Researcher: The target is the signal recognition particle protein Srp19 from a Candidatus Bathyarchaeota archaeon.

Target sequence: MRKKRRLVFWPAYFESNNTRGEGRRVPKAQAIRSVSIGELYRAAEELELNPELKPSSAYTKKPWDRTGSVIVNKAKSKTLTTTEIASRIRSNRSKR

Starting nanobody, numbered straight along the chain: EVQLVESGGGLVQAGGSLRLSCVASGIGANVEIAAWYRQPPGNERDWVATITSLRTKYADSVKGRFTVSRDNAKNTLYLQMNSLEPEDTATYYCWDLFRNIWGQGTLVTVSS

Nothing here is measured in a lab: the structures are computed, and each mutation is judged by how a structure prediction model scores the interface.

The first candidate carries L97F, in CDR3, the nanobody's third binding loop. How does it do?

Modeller: It is predicted to be harmful, so the start remains the current lead. The binder's L97 sits against I37, G38, Y41 and L53 of the target, and its backbone pairs with the backbone of G38. F97 keeps only the packing on Y41 and L53. The likely reason is size and shape: a rigid aromatic ring seems to fit this spot less well than leucine does.

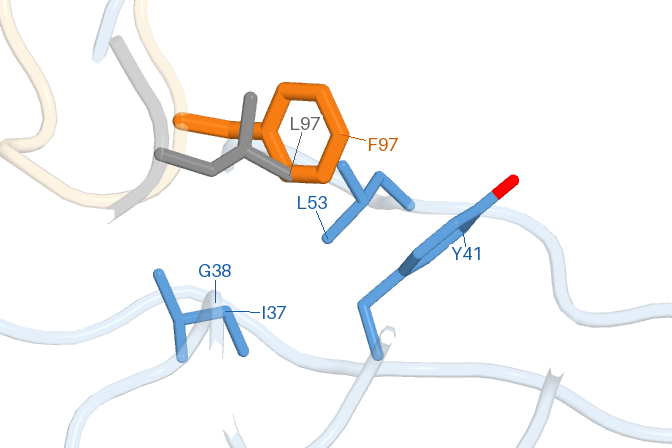
L97F on the binder, old side chain gray and new one orange, with target residues I37, G38, Y41 and L53 in blue. Only one of the repeated predictions is pictured each time, with dashes for its possible hydrogen bonds; the text counts only contacts that most of the models share.

Researcher: The next candidate changes CDR2 in three places at once: T52H, R55N and K57Y.

Modeller: Computed binding goes down sharply, and the lead is unchanged. In the lead, T52 packs on the target's Y41 and E45 and hydrogen-bonds to E45, R55 forms a salt bridge with E45, and the side chain of K57 reaches N50 and the backbone of P51. The model can't place the triple mutant reliably, so there are no new contacts to read. Two positive charges facing an acidic stretch of the target are gone, which may matter, but the three mutations can't be separated.

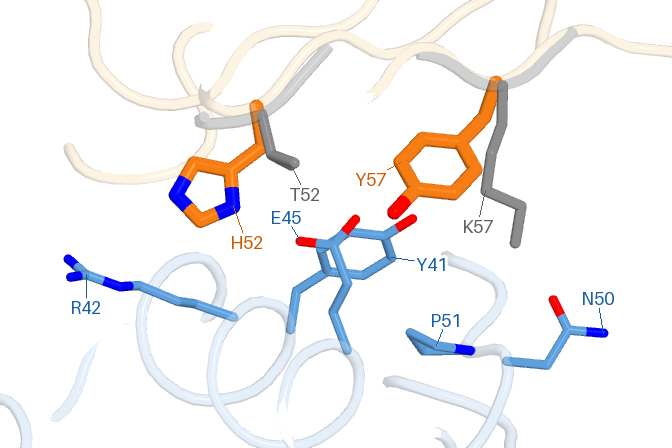
T52H and K57Y on the binder, laid onto the earlier design's pose, near target residues Y41, R42, E45, N50 and P51.

Researcher: Now K57R in CDR2, together with L97M and F98V in CDR3.

Modeller: This trio is computed to be favorable, and it becomes the current lead. R57 swaps lysine's hydrogen bonds to N50 and P51 for a salt bridge with the target's E52. M97 still packs on I37 and L53 and keeps the backbone pairing with G38, though it gives up Y41. V98 packs on G38 and R42, where F98 had packed on G38 and E39, and its backbone now bonds to S36.

The binder also shifts on the target. Its W47 gains P55 and its R55 gains N50, while T50 loses Y41 and R55 loses E45. With gains and losses mixed and three mutations together, no single one can claim the credit.

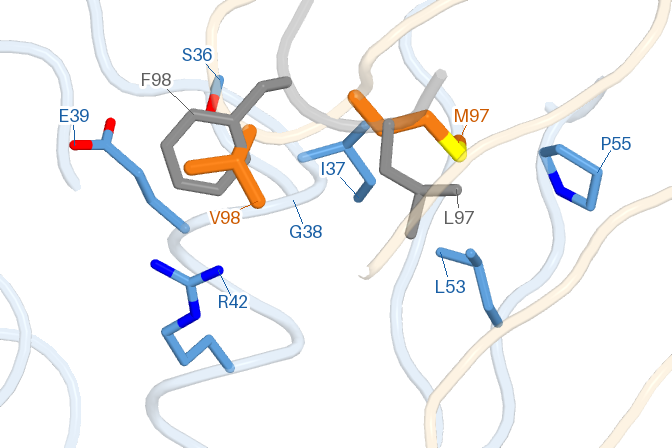
L97M and F98V on the binder, near target residues S36, I37, G38, R42 and L53.

Researcher: What about a small trim in CDR1, I33V?

Modeller: It is predicted to be harmful, so I33 stays. In the current lead, I33 packs on the target's Y41 and R42, and V33 reaches only Y41. Valine is one carbon shorter than isoleucine, and that lost reach probably explains the missing contact with R42.

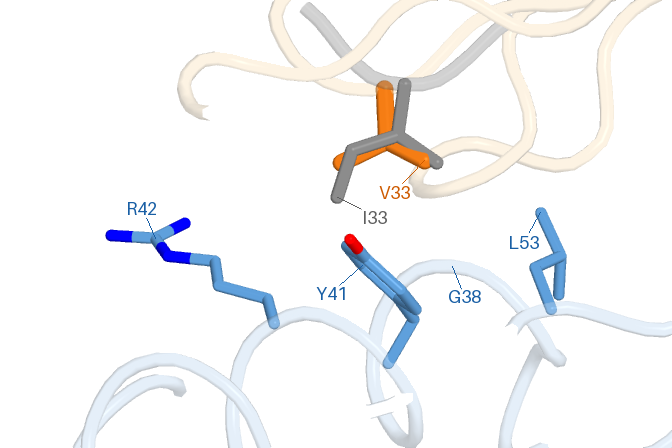
I33V on the binder, near target residues G38, Y41, R42 and L53.

Researcher: Position 98 again, this time alone: V98F, which puts the original phenylalanine back.

Modeller: Computed binding barely moves. The mutation looks harmless, but it brings no gain, so the lead keeps V98. F98 retains the backbone hydrogen bond to the target's S36 and the packing on G38 and R42, and adds E39. Both side chains are nonpolar, and the larger one's extra contact seems to be worth little.

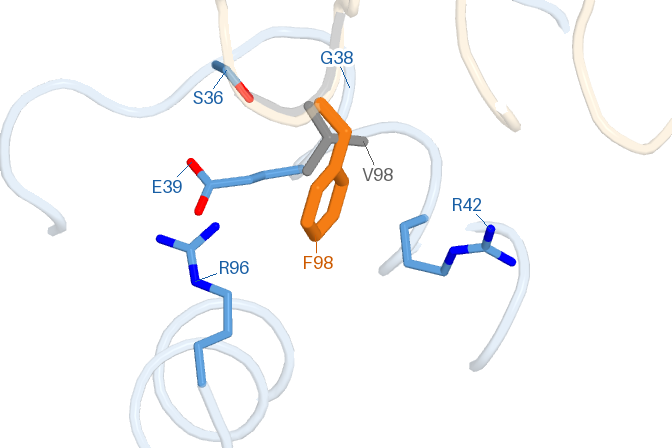
V98F on the binder, near target residues S36, G38, E39 and R42.

Researcher: And an acidic residue at the same place, V98D?

Modeller: That is predicted to be strongly harmful, and V98 stays. D98 does form a salt bridge with the target's R42, but the backbone bond to S36 and the packing on G38 disappear. The pose shifts too: the binder's R55 trades N50 for a salt bridge with E45, and R57 gives up its salt bridge with E52 for a bond to the backbone of P51. A plausible reading is that a charged group is a poor replacement for a nonpolar one here, even with a partner of opposite charge nearby.

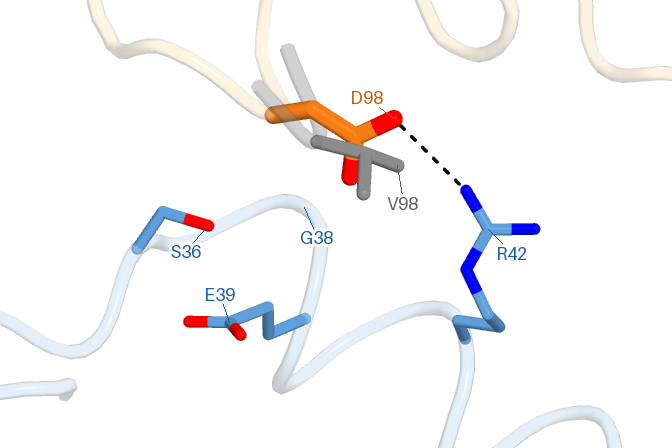
V98D on the binder, near target residues S36, G38, E39 and R42.

Researcher: Next is another triple: R55L in CDR2 with W95F and N100L in CDR3.

Modeller: The set is computed to be unfavorable, and the lead stands. R55 had bonded to the target's N50 and the backbone of P51 and formed a salt bridge with E52; L55 merely grazes Y41. W95 had packed on I37, and F95 holds no steady contact. L100 does gain packing on S36, but the binder's R57 loses its salt bridge with E52. Losing polar and charged contacts beside E52 may explain part of the drop, though the trio doesn't show which mutation is to blame.

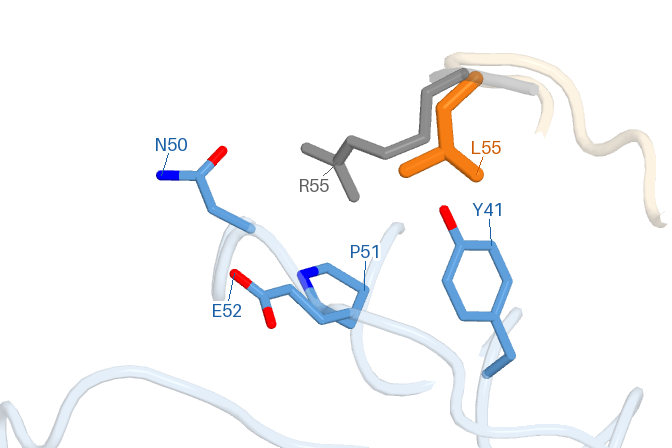
R55L on the binder, near target residues Y41, N50, P51 and E52.

Researcher: If a negative charge is tried at 98, a positive one should be as well. How does V98K look?

Modeller: Computed binding goes down by a wide margin, so V98 remains. The backbone bond to the target's S36 survives, but the side chain's packing on G38 and R42 is gone, and K98 ends up close to the target's R96. Two positive charges near each other repel, a likely part of the cost. The pose moves as well: the binder's T50 and M97 pick up Y41, while R55 loses N50 and R57 loses E52.

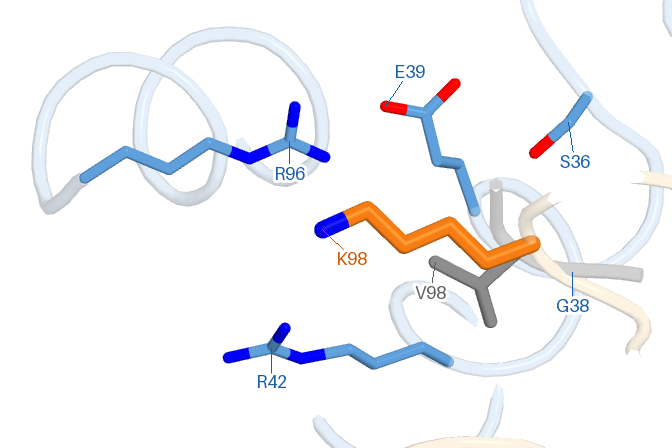
V98K on the binder, near target residues S36, G38, R42 and R96.

Researcher: Then V98H, which is polar and has a ring?

Modeller: It is predicted to be badly harmful, and the lead doesn't change. H98 packs on the target's E39 but drops the backbone bond to S36 and the packing on G38 and R42. After a shift in pose, the binder's T50 packs on Y41, R55 pairs with E45 and R57 bonds to N50, yet these gains don't rescue the score. Since phenylalanine is tolerated here, the ring itself is hardly the problem; histidine's polarity is the likelier one.

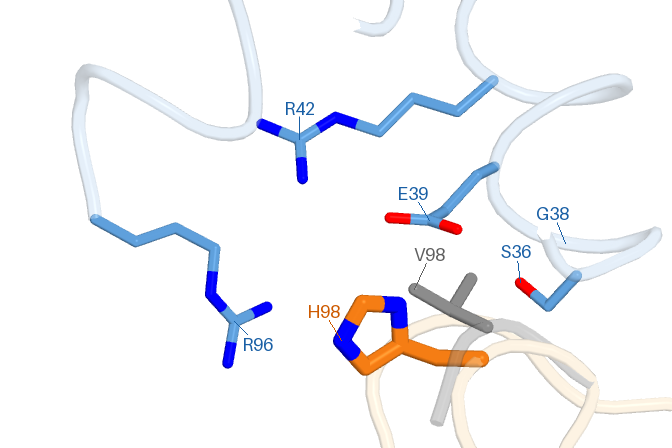
V98H on the binder, near target residues S36, G38, E39 and R42.

Researcher: Back to CDR2, with R55T on its own.

Modeller: It is computed to be unfavorable, so R55 is kept. In this lead, R55 bonds to the target's N50 and the backbone of P51 and forms a salt bridge with E52. T55 only brushes E45, and as the pose shifts the binder's R57 loses its own salt bridge with E52. Threonine is short and uncharged, so it probably can't replace what arginine does in this pose.

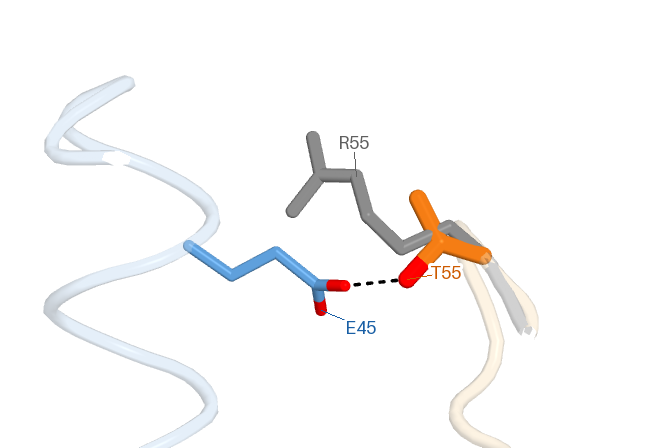
R55T on the binder, with the old binder laid onto the new pose, near target residue E45.

Researcher: The neighboring S53P, also in CDR2?

Modeller: This one is predicted to be helpful, and it joins the current lead. S53 hydrogen-bonds to the target's E45, whereas P53 packs on R42. The pose shifts: the binder's T50 now packs on Y41, L54 on E46 and R55 on E45. In exchange, W47 leaves P55, R55 leaves N50 and R57 leaves E52. One possible reason is that a nonpolar side chain suits the carbon-rich stretch of R42 better than serine does.

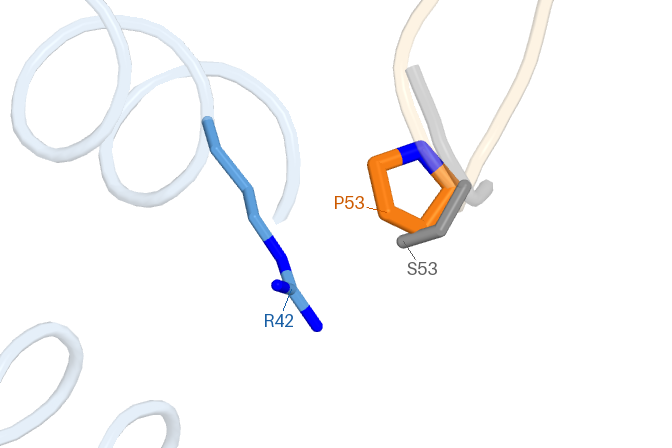
S53P on the binder, with the old binder laid onto the new pose, near target residue R42.

Researcher: One position back, T52I?

Modeller: Computed binding goes up again, and I52 is carried forward in the lead. T52 packs on the target's Y41 and E45 and hydrogen-bonds to E45. I52 gives up that bond but packs on Y41, R42 and E45 together. Its larger, fully nonpolar side chain probably makes better use of the surface around Y41. Nearby, the binder's R57 now packs on E45 but loses its bond to N50, and L54 lets go of E45.

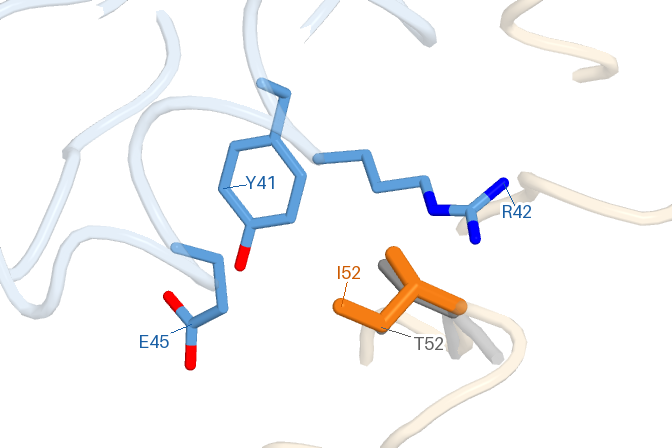
T52I on the binder, near target residues Y41, R42 and E45.

Researcher: Now something small and polar in CDR3, M97S.

Modeller: It is predicted to be severely harmful, and M97 stays. In the lead, M97 packs on the target's G38, Y41 and L53 and pairs with G38 backbone to backbone. S97 hardly meets G38 at all, and the pairing is lost. The binder's I33 also leaves G38, and I52 leaves Y41 and R42. New contacts elsewhere, such as Y37 on L53, don't make up for it. Serine is probably too small and too polar to fill the space methionine occupies.

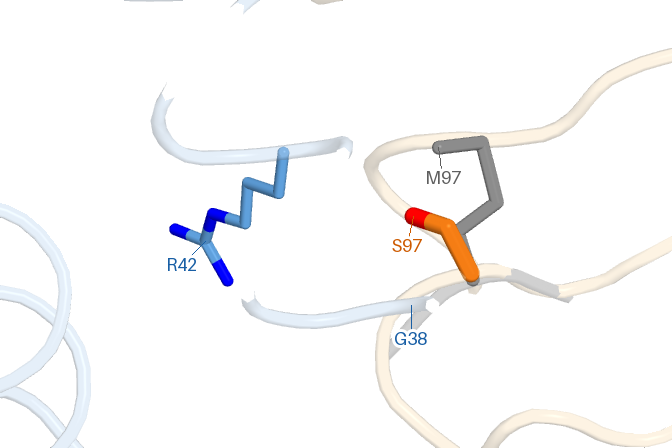
M97S on the binder, with the old binder laid onto the new pose, near target residues G38 and R42.

Researcher: And N100R, near the end of CDR3?

Modeller: It comes out as unfavorable, so N100 is kept. On paper R100 gains: it still bonds to the backbone of the target's R66, and it adds a salt bridge with D65 and packing on T67. But the binder's W102 loses its packing on P55. Perhaps the bulkier side chain costs more than its new contacts return.

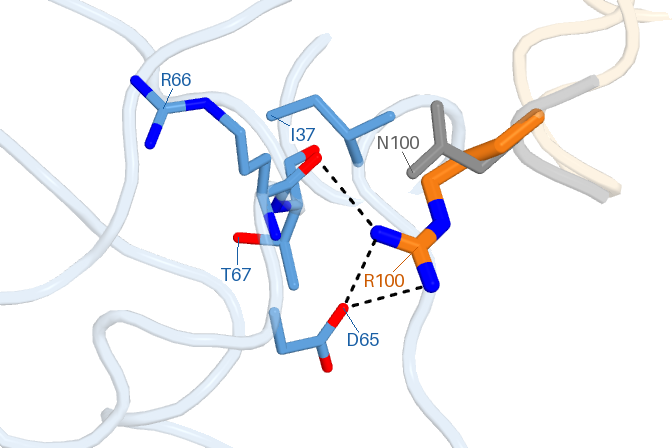
N100R on the binder, near target residues I37, D65, R66 and T67.

Researcher: R55T was tried before S53P and T52I came in. What does it do in the current lead?

Modeller: Here it is predicted to be harmless, with no gain, so the lead keeps R55. That arginine now packs on the target's E45 and forms salt bridges with E45 and E48, while T55 scarcely touches E45. The contacts alone don't explain why losing them costs so little. Salt bridges at a surface often pay back little, because both charges must give up water, and that may apply here.

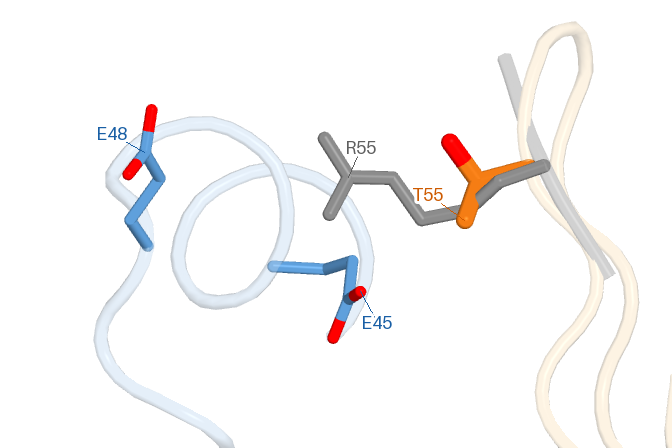
R55T on the binder, near target residues E45 and E48.

Researcher: Position 98 has another option, V98P, which is nonpolar like valine.

Modeller: Computed binding falls steeply, and V98 stays. In this lead V98 itself only skims the target's S36, and P98 skims S36 and G38, so direct contact isn't the issue. What disappears is the backbone pairing between the binder's M97 and the target's G38, along with the salt bridge from R55 to E48. Proline restricts the backbone, which probably disturbs the loop next door.

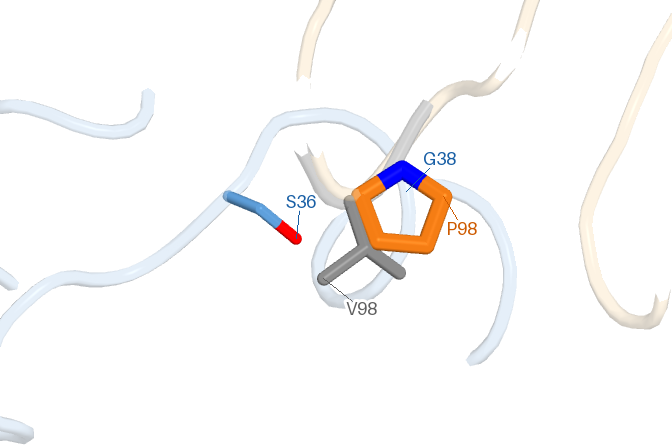
V98P on the binder, near target residues S36 and G38.

Researcher: T50E, at the start of CDR2?

Modeller: That is computed to be strongly unfavorable, so T50 remains. E50 still packs on the target's Y41 and even hydrogen-bonds to it, but it also brings a negative charge close to the target's E45. Repulsion between the two is the likely reason. The binder's I52 loses R42 and its R55 loses E48 as well.

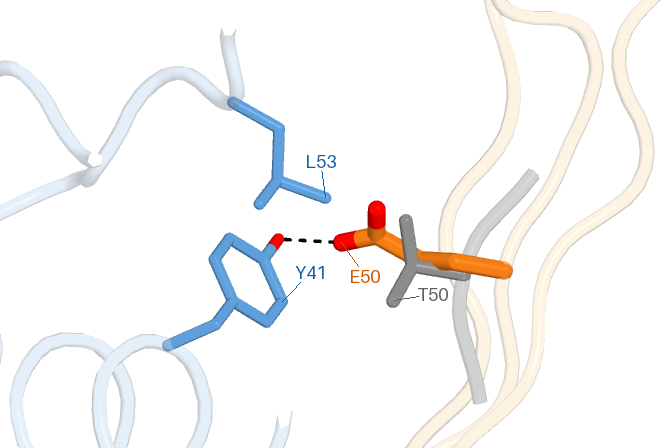
T50E on the binder, near target residues Y41 and L53.

Researcher: Another combination: P53D and L54Q in CDR2, with N100Y in CDR3.

Modeller: Together they are predicted to be very harmful, and the lead is unchanged. D53 replaces packing on the target's R42 with a salt bridge to it. Neither L54 nor Q54 has a steady contact. Y100 gains packing on S36, I37 and T67 and a bond to the backbone of I37, but gives up the backbone of R66. Meanwhile the binder's R57 loses E45, and R55 swaps E48 for E46 and comes near the like-charged R42. The upset charge network in CDR2 may be the cause, but the three mutations can't be told apart.

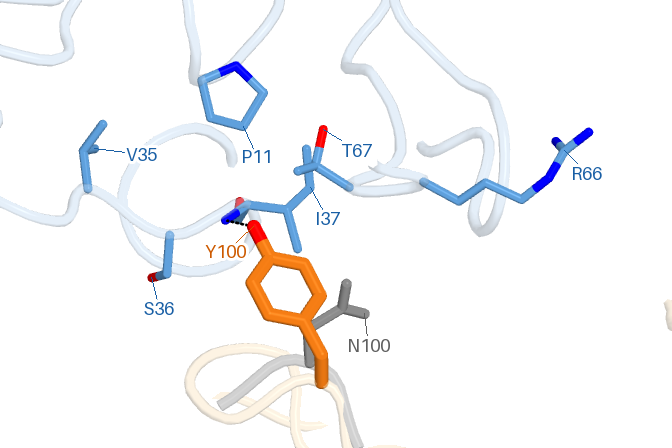
N100Y on the binder, near target residues S36, I37, R66 and T67.

Researcher: And R55L, now without any companions?

Modeller: It makes practically no difference to computed binding, so R55 stays in the lead. L55 still packs on the target's E45 but has no salt bridge with E45 or E48. As with threonine, the lost charge pairs seem to count for little in this pose, perhaps because they are exposed to water.

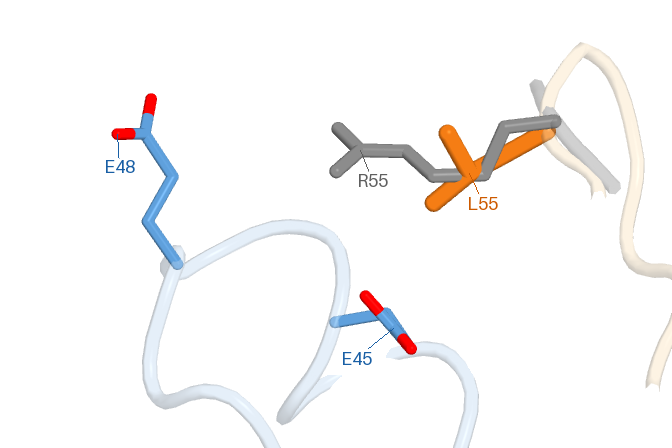
R55L on the binder, near target residues E45 and E48.

Researcher: Which design is the overall best, and how far is it from the start?

Modeller: It is the lead formed when T52I is added. It carries T52I, S53P, K57R, L97M and F98V, and its computed binding is far above the start's.

Final sequence: EVQLVESGGGLVQAGGSLRLSCVASGIGANVEIAAWYRQPPGNERDWVATIIPLRTRYADSVKGRFTVSRDNAKNTLYLQMNSLEPEDTATYYCWDMVRNIWGQGTLVTVSS

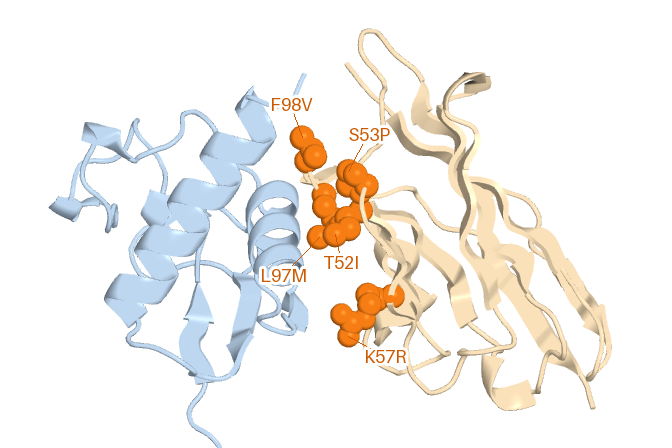
The whole final complex, target pale blue and binder pale orange, with the side chains that differ from the start as orange spheres.

Researcher: So what does this target want from a binder?

Modeller: The predictions favor a mostly nonpolar core laid over the target's helix from I37 to E45 and the nearby L53 and P55. At the center is position 97, which wants a flexible, medium-sized nonpolar side chain whose backbone can pair with G38. Methionine arrives in a group, so its edge over leucine isn't proven, but phenylalanine is worse and serine much worse.

Position 98 accepts valine or phenylalanine. Aspartate, lysine, histidine and proline all do great harm there, so avoid charge, polarity and a stiffened backbone. Position 33 prefers isoleucine to the shorter valine.

In CDR2, isoleucine at 52 and proline at 53 each help on their own, lying against Y41 and R42. Position 50 should stay free of negative charge, because E45 is close by. Arginine at 57 suits the acidic side of the target, though it is only tested in company. Arginine at 55 matters in the earlier lead but looks replaceable in the final one, so the value of a contact depends on the pose around it.

At 100, asparagine is the safest choice: arginine is worse alone, and leucine and tyrosine appear only in groups that do poorly. W95 packs on I37, L53 and P55, and Y37 and W102 pack on P55. Keeping all three seems sensible, but W95 is changed only within a group and the other two never are.

The broader lesson is that a new salt bridge or hydrogen bond doesn't guarantee a better prediction. D98, R100 and E50 each gain one and still lose ground.